Student: The target is the N-terminal domain-containing thiol:disulfide interchange protein DsbD from Arcobacteraceae. How does our starting design, a 77-residue minibinder, sit on it?

Target: MTKKLLVLLSIVIYSFGAKDFVSPDVAIKPSVEIKQNSIDIKLSLYKDIYVYDKKLKVLITKPKKIDLTNYIAKPATENFKGDQVIVKDFSLNVPSTLIKEKIGNVPFNLEVQYQGCSKLGLCYAPTSKTFKFPKIDNIK

Starting design: MELEFDGEIYEVRLLKEFDKENNRWKLLVFLKKKNGSDDDPIQLWTYVWDKDKGKWVYDGIPSEGSDKIYEDVVKNQ

Co-folded model of the target and the binder:
Amino acid sequence: MTKKLLVLLSIVIYSFGAKDFVSPDVAIKPSVEIKQNSIDIKLSLYKDIYVYDKKLKVLITKPKKIDLTNYIAKPATENFKGDQVIVKDFSLNVPSTLIKEKIGNVPFNLEVQYQGCSKLGLCYAPTSKTFKFPKIDNIK
Amino acid sequence: MELEFDGEIYEVRLLKEFDKENNRWKLLVFLKKKNGSDDDPIQLWTYVWDKDKGKWVYDGIPSEGSDKIYEDVVKNQ
């Protein structure tokens, strides 16, 4: 380790001050909204955050693991440094009929998997959020 | 502190913070490629203190990377 490396680390820490860094839970915050015929999984993005399209997945994880991603419309993307990314808040619509078709009328878990980065030069590790539901016919 | 992973050497920085919303300690692990460019982003790996197990647990999808970071950096923090 040299003085040059110590200066670079100090500059990076200084540049990122406490106000400029947000925790992973603030950077990308998933939530759910129950609709008449669907469940919307919403991802709220902090300033300068982008989400990799290829890392965005939606699964049922209980009663059994089923990847729903290819049945769900993804939001618009743009190219950033060679990757397709989502740069605005978005919702993923999961129809009640899709859930019922795959698992019937039983209690279930939906999991959203995602990975995002800040355009300011910080990438968060891939993560997920699980939402638990009663059987689909008991949801508005 | 340094960590070798997937043929790359990373400089490691740690920040311990309390998560008031979940009433738990978090350990933030920042990785920066030692010989990288300004275009290489800093990586953030997050661990949480599990009071019942008495250890840090990775806050995300477990992987070879999170296991390596746990063993080499996190477990004794």

Tutor: All structures and binding effects here are computed estimates, untested by experiment. The binder's fourth strand pairs with a target strand, I42 and L44 making backbone hydrogen bonds to target G121, C123 and A125. Binder F30, P41, W45 and I61 add packing, and binder K26 forms a salt bridge with target D25.

Student: How would P41S change the binder's engagement with the target?

Tutor: It is predicted to weaken engagement greatly. The loop proline rests against target G121 and C123, whereas serine yields no reliable pose. Proline's rigidity and nonpolar ring may both matter.

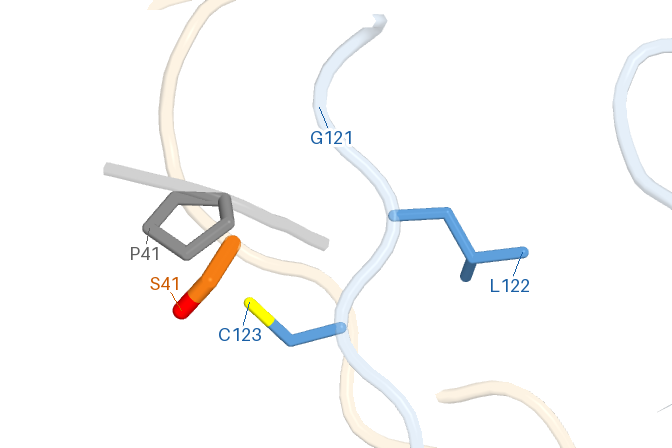
Binder P41S beside target G121, L122 and C123, with the old side chain gray, the new one orange and target residues blue. Throughout, dashed lines are the polar contacts of just the one model drawn; the text follows the consensus of the predictions, so the two can differ.

Student: What is the expected effect of K26T, P41V and I42V together?

Tutor: They are expected to diminish binding sharply. The original residues supply the salt bridge and packing on target F16 and G121 to C123. No convincing complex forms, and no single mutation can be blamed.

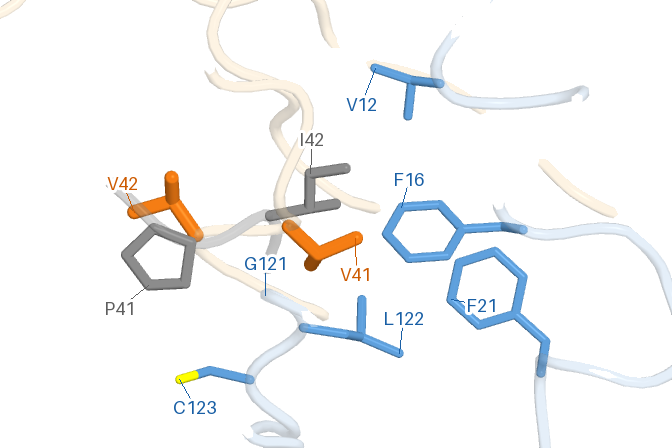
I42V and P41V, overlaid on the earlier pose, near target F16, G121, L122 and C123.

Student: What's the binding outcome of Q43G?

Tutor: A large predicted reduction, with no dependable placement. The glutamine only grazes target L122 and C123, so contacts explain little. Flexible glycine may loosen the pairing strand.

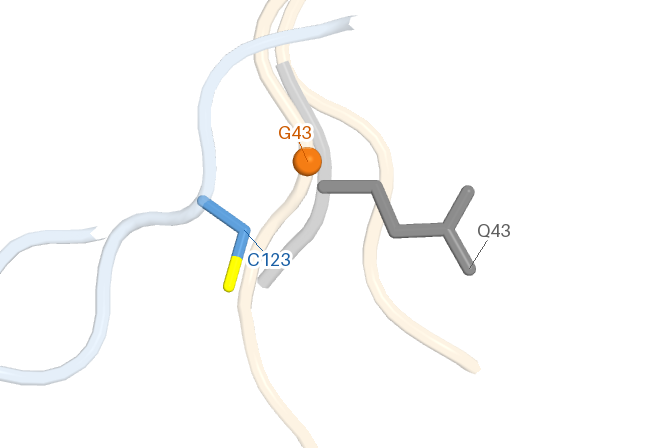
Q43G beside target C123.

Student: Would you expect K32I to destabilise the complex?

Tutor: No, it is likely stabilised greatly. Lysine on the third strand has no steady partner, while isoleucine packs against target F16, plausibly a better hydrophobic match. The pose also shifts: binder L15, E17 and L28 reach target Y14, while binder F30 leaves target F21 and binder L44 leaves target L122. This design becomes the running best.

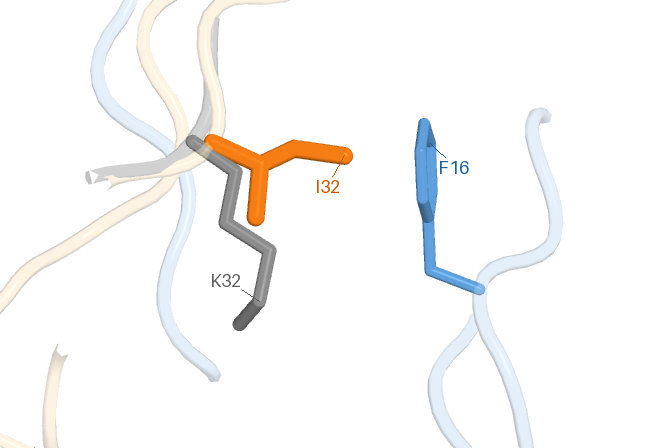
K32I beside target F16, with the old binder overlaid on the new pose.

Student: Say whether adding E17D, Q43W and D59T hurts or helps.

Tutor: It hurts predicted binding. Binder D17 keeps the hydrogen bond to target Y14, the tryptophan packs against target C123, and the threonine still only brushes target T127. However, binder D39 loses a salt bridge to target K81, and binder P41 loses some packing, which may outweigh the gains.

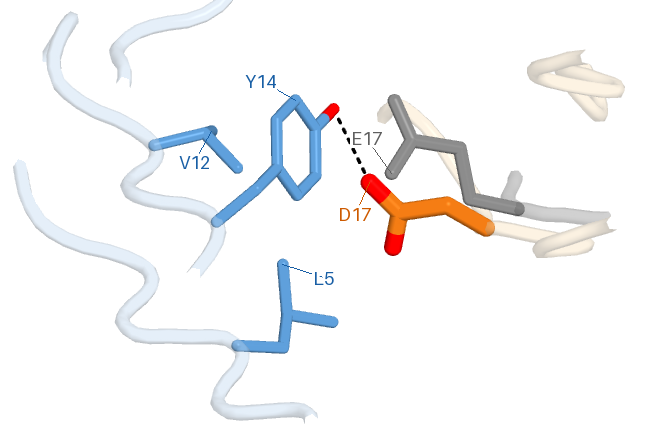
E17D with target L5, V12 and Y14.

Student: How would L28Y, L44V and W45Y change engagement?

Tutor: They strengthen it in the model. Binder position 28 trades target Y14 for P24. Valine keeps the backbone bonds and target Y124, exchanging target Y14 and P24 for L122, and binder Y45 still covers target A125. Binder I32 loses target F16. The mutations share the credit, and all join K32I in the running best.

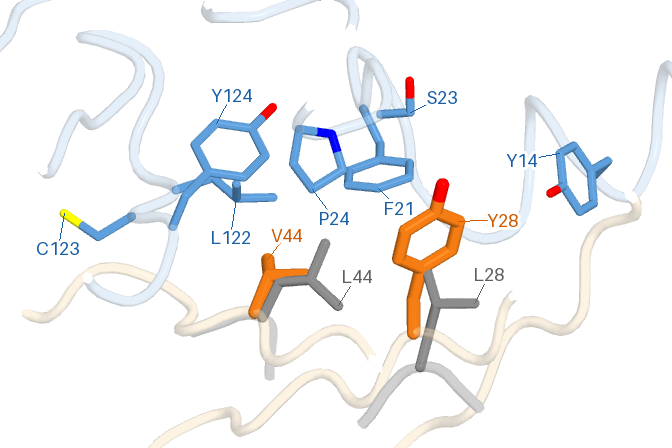
L44V and L28Y among target Y14, P24, L122 and Y124.

Student: Briefly, what is the expected effect of Y45V?

Tutor: It is expected to diminish binding severely, leaving the pose uncertain. Tryptophan and tyrosine both lie against target A125, and valine is probably too small to replace a broad ring.

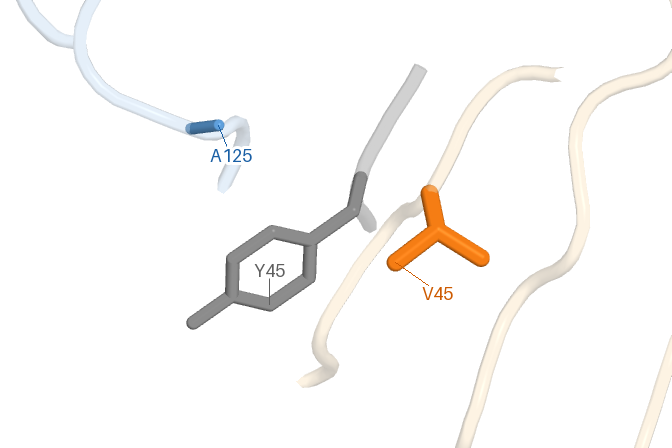
Y45V beside target A125.

Student: What's the binding outcome of Q43I?

Tutor: No meaningful predicted shift, so the running best stays. Either side chain just skims target C123, though binder P41 loses some packing. Isoleucine suits strands, which may be why it is tolerated where glycine is not.

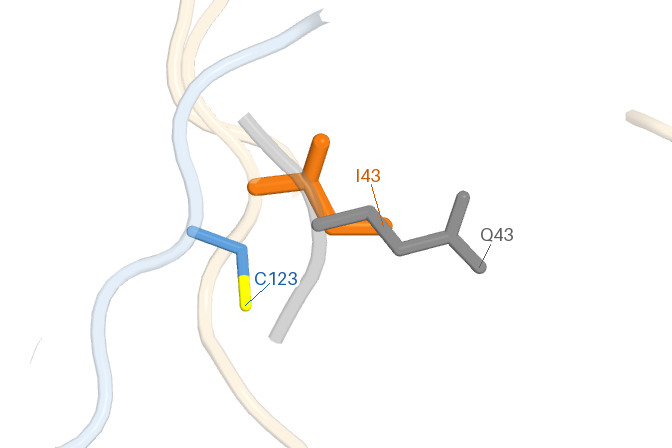
Q43I beside target C123.

Student: Would you expect Y28F, I61N and E64G to destabilise the complex?

Tutor: Yes, likely by a lot, and no credible pose emerges. The tyrosine against target P24 loses its hydroxyl, the isoleucine against target Q113, P126 and T127 turns polar, and glycine enters a binder helix. Their effects cannot be separated here.

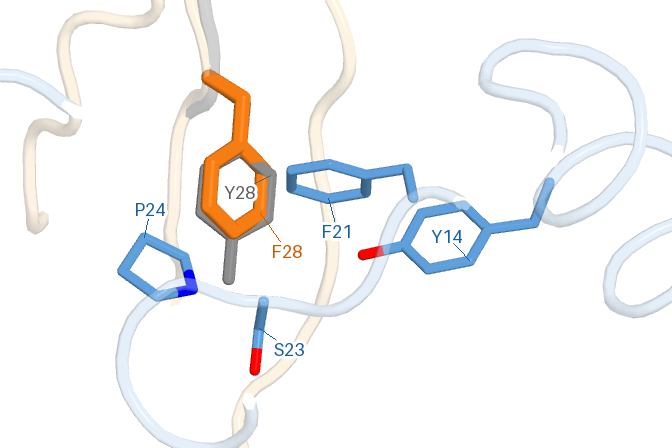
Y28F, overlaid on the earlier pose, near target Y14, F21, S23 and P24.

Student: Does V44F hurt or help?

Tutor: It hurts badly in the prediction. Valine fits against target L122 and Y124, while phenylalanine gives no settled arrangement. Its ring may be too bulky to let the backbones pair.

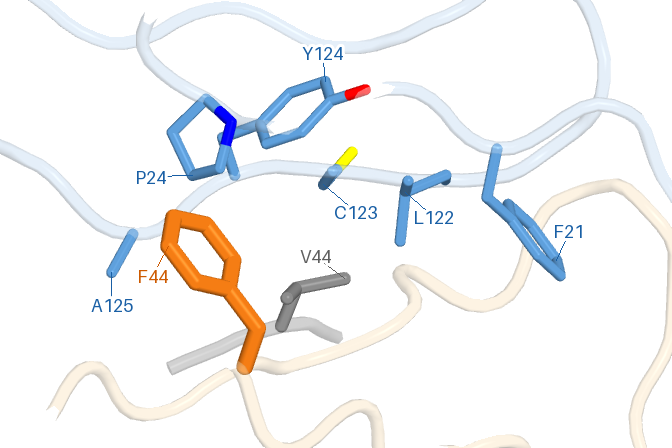
V44F among target F21, P24, L122 and Y124.

Student: How would D19T, I42R and V44I change engagement?

Tutor: They weaken modelled engagement greatly, with no trustworthy pose. Removing a negative charge near target D25 looks reasonable, but both strand residues touching target L122 change too, so the cause is unresolved.

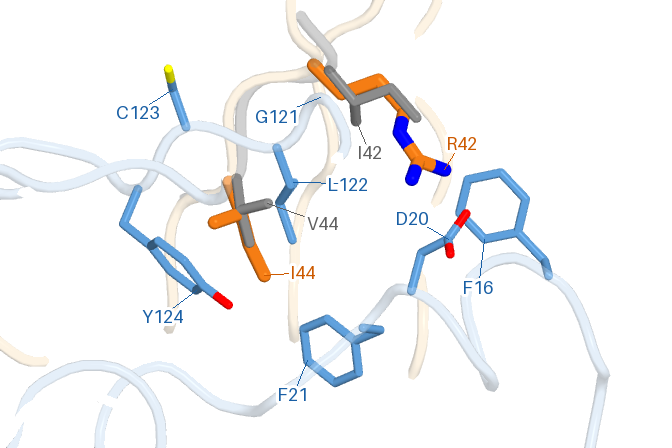
V44I and I42R near target G121, L122, C123 and Y124.

Student: What effect is expected from D39T?

Tutor: Binding is expected to fall steeply, and the binder's placement becomes unclear. In the running best, this loop aspartate hardly reaches target K81, so contacts don't explain so large a loss.

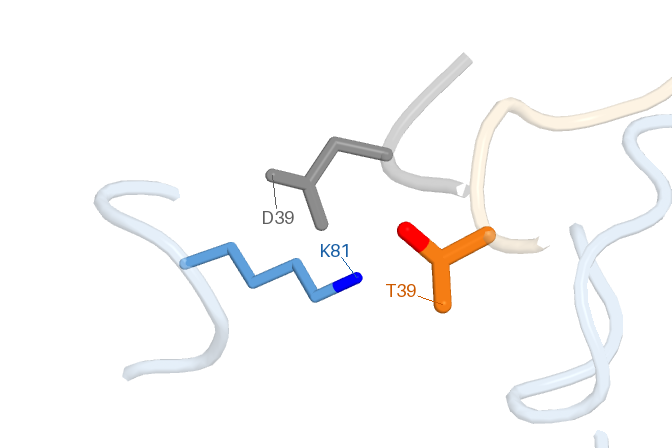
D39T, overlaid on the earlier pose, near target K81.

Student: What's the binding outcome of I42F?

Tutor: A large computed reduction. Isoleucine lies against target L122 while its backbone bonds to target G121 and C123. Phenylalanine gives no reliable docking, perhaps because its ring fits this pairing poorly.

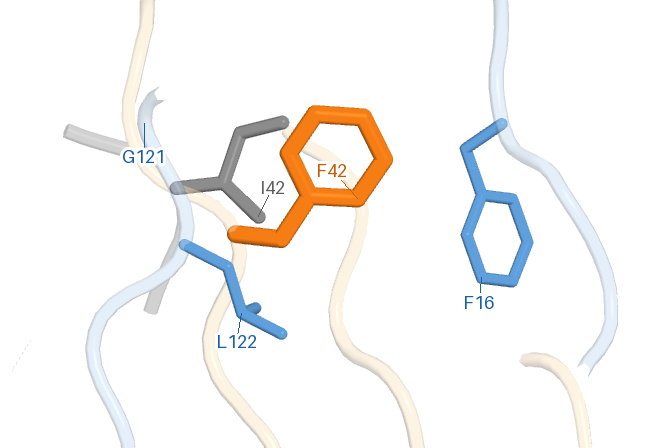
I42F near target F16, G121 and L122.

Student: Would I61Q destabilise the complex?

Tutor: Yes, it is likely much less stable. Packing on target Q113, P126 and T127 disappears, along with the backbone bond to P126. A hydrogen bond to target S128 and new contacts from binder T46, Y58 and D59 apparently cannot compensate.

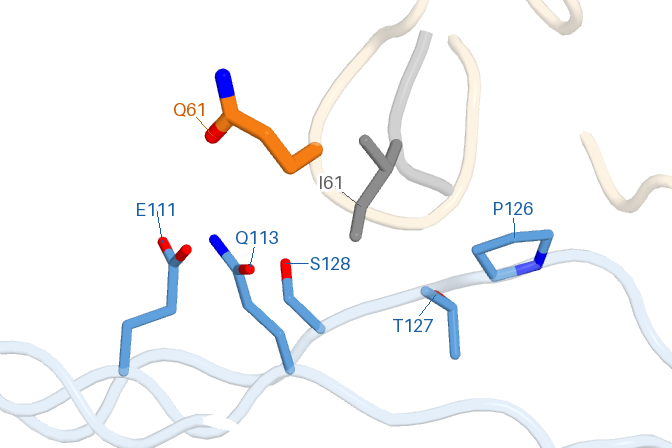
I61Q among target Q113, P126, T127 and S128.

Student: Say whether I61A hurts or helps.

Tutor: It hurts predicted binding heavily. Alanine loses the same contacts and only brushes target S128, though binder Y58 and D59 again gain hydrogen bonds. Together with glutamine, this suggests the position needs nonpolar bulk.

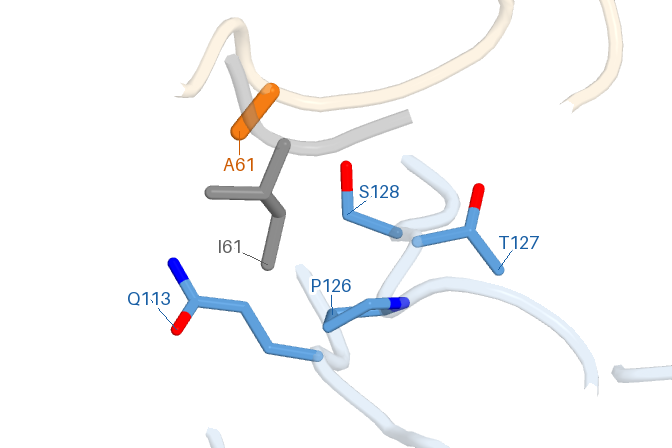
I61A among target Q113, P126, T127 and S128.

Student: How would I42R alone change engagement?

Tutor: It is predicted to weaken it greatly. Arginine keeps the backbone bonds and adds a hydrogen bond to target G121, but the pose shifts and binder P41 leaves target L122. Contacts explain this only partly; a long, charged side chain may suit this nonpolar patch poorly.

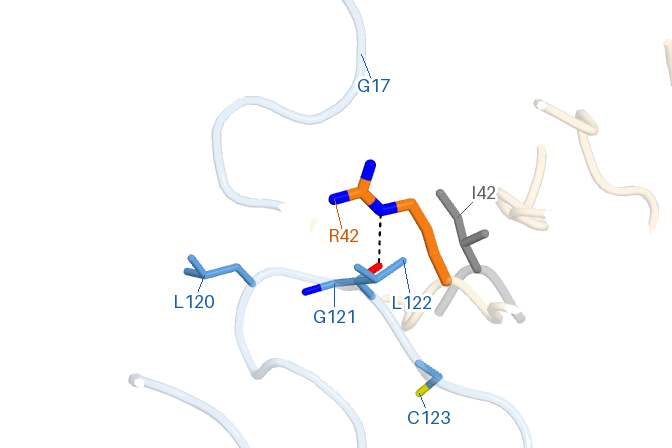
I42R near target L120, G121, L122 and C123.

Student: What is the expected effect of L15V, K26H and F30V?

Tutor: They are expected to diminish binding drastically, with no clear pose. The side chains against target Y14 and L122 shrink, and mostly neutral histidine replaces the lysine paired with target D25. Any of these could contribute.

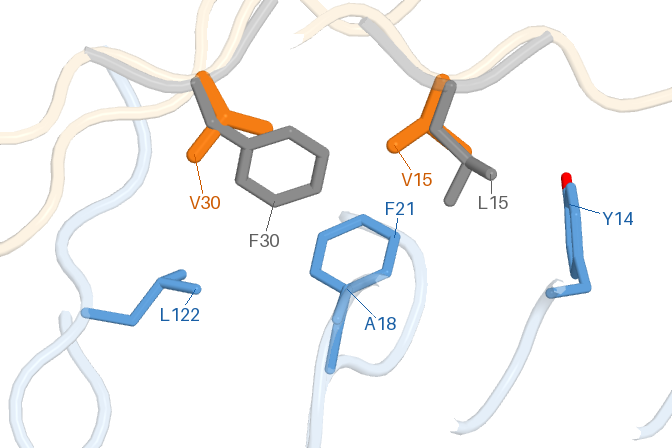
F30V and L15V, overlaid on the earlier pose, near target Y14, F21 and L122.

Student: What's the binding outcome of G65M?

Tutor: A predicted improvement, making this the running best. Neither residue touches the target steadily, so contacts don't explain it. Methionine favors helices more than glycine does and may steady the binder's helix.

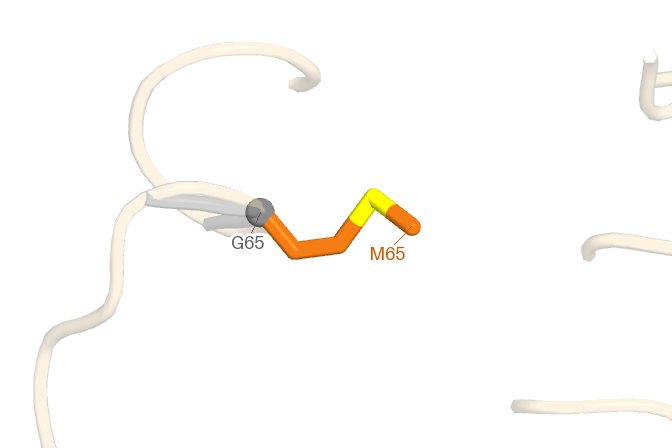
G65M, with no target residue close enough to draw.

Student: Which design is best overall?

Tutor: The one carrying L28Y, K32I, L44V, W45Y and G65M. It is predicted to bind far better than the start, with a confidently modelled interface.

Its sequence is: MELEFDGEIYEVRLLKEFDKENNRWKLYVFLIKKNGSDDDPIQVYTYVWDKDKGKWVYDGIPSEMSDKIYEDVVKNQ

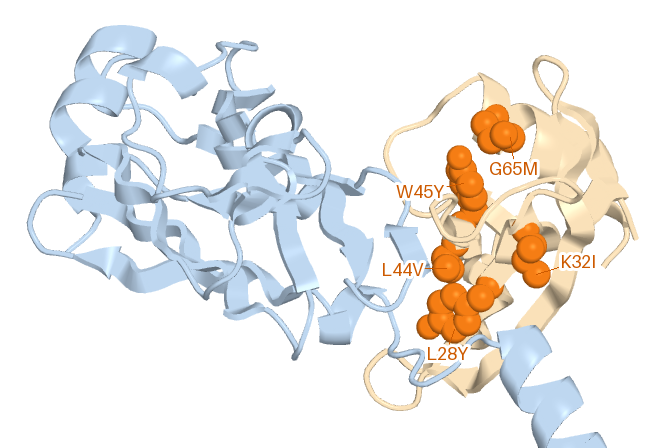
The whole final complex, with the target pale blue, the binder pale orange and side chains that differ from the start as orange spheres.

Student: What does this target want from a binder?

Tutor: The predictions favor a strand paired with target G121, C123 and A125, flanked by well-fitted nonpolar side chains. On the binder, that means proline at 41, isoleucine at 42, a modest aliphatic residue such as valine at 44, and an aromatic ring at 45. Binder I61 extends the interface to target P126 and T127.

Around that core, the best design sets binder Y28 against target P24, binder F30 against target L122 and binder K26 opposite target D25, although none is varied alone. The predictions also favor isoleucine over lysine at binder 32 and methionine over glycine at 65, even though neither contacts the target steadily in the final complex.

They disfavor phenylalanine at binder 42 or 44, arginine at 42, glycine at 43, valine at 45, small or polar residues at 61, and the loop mutations D39T and P41S.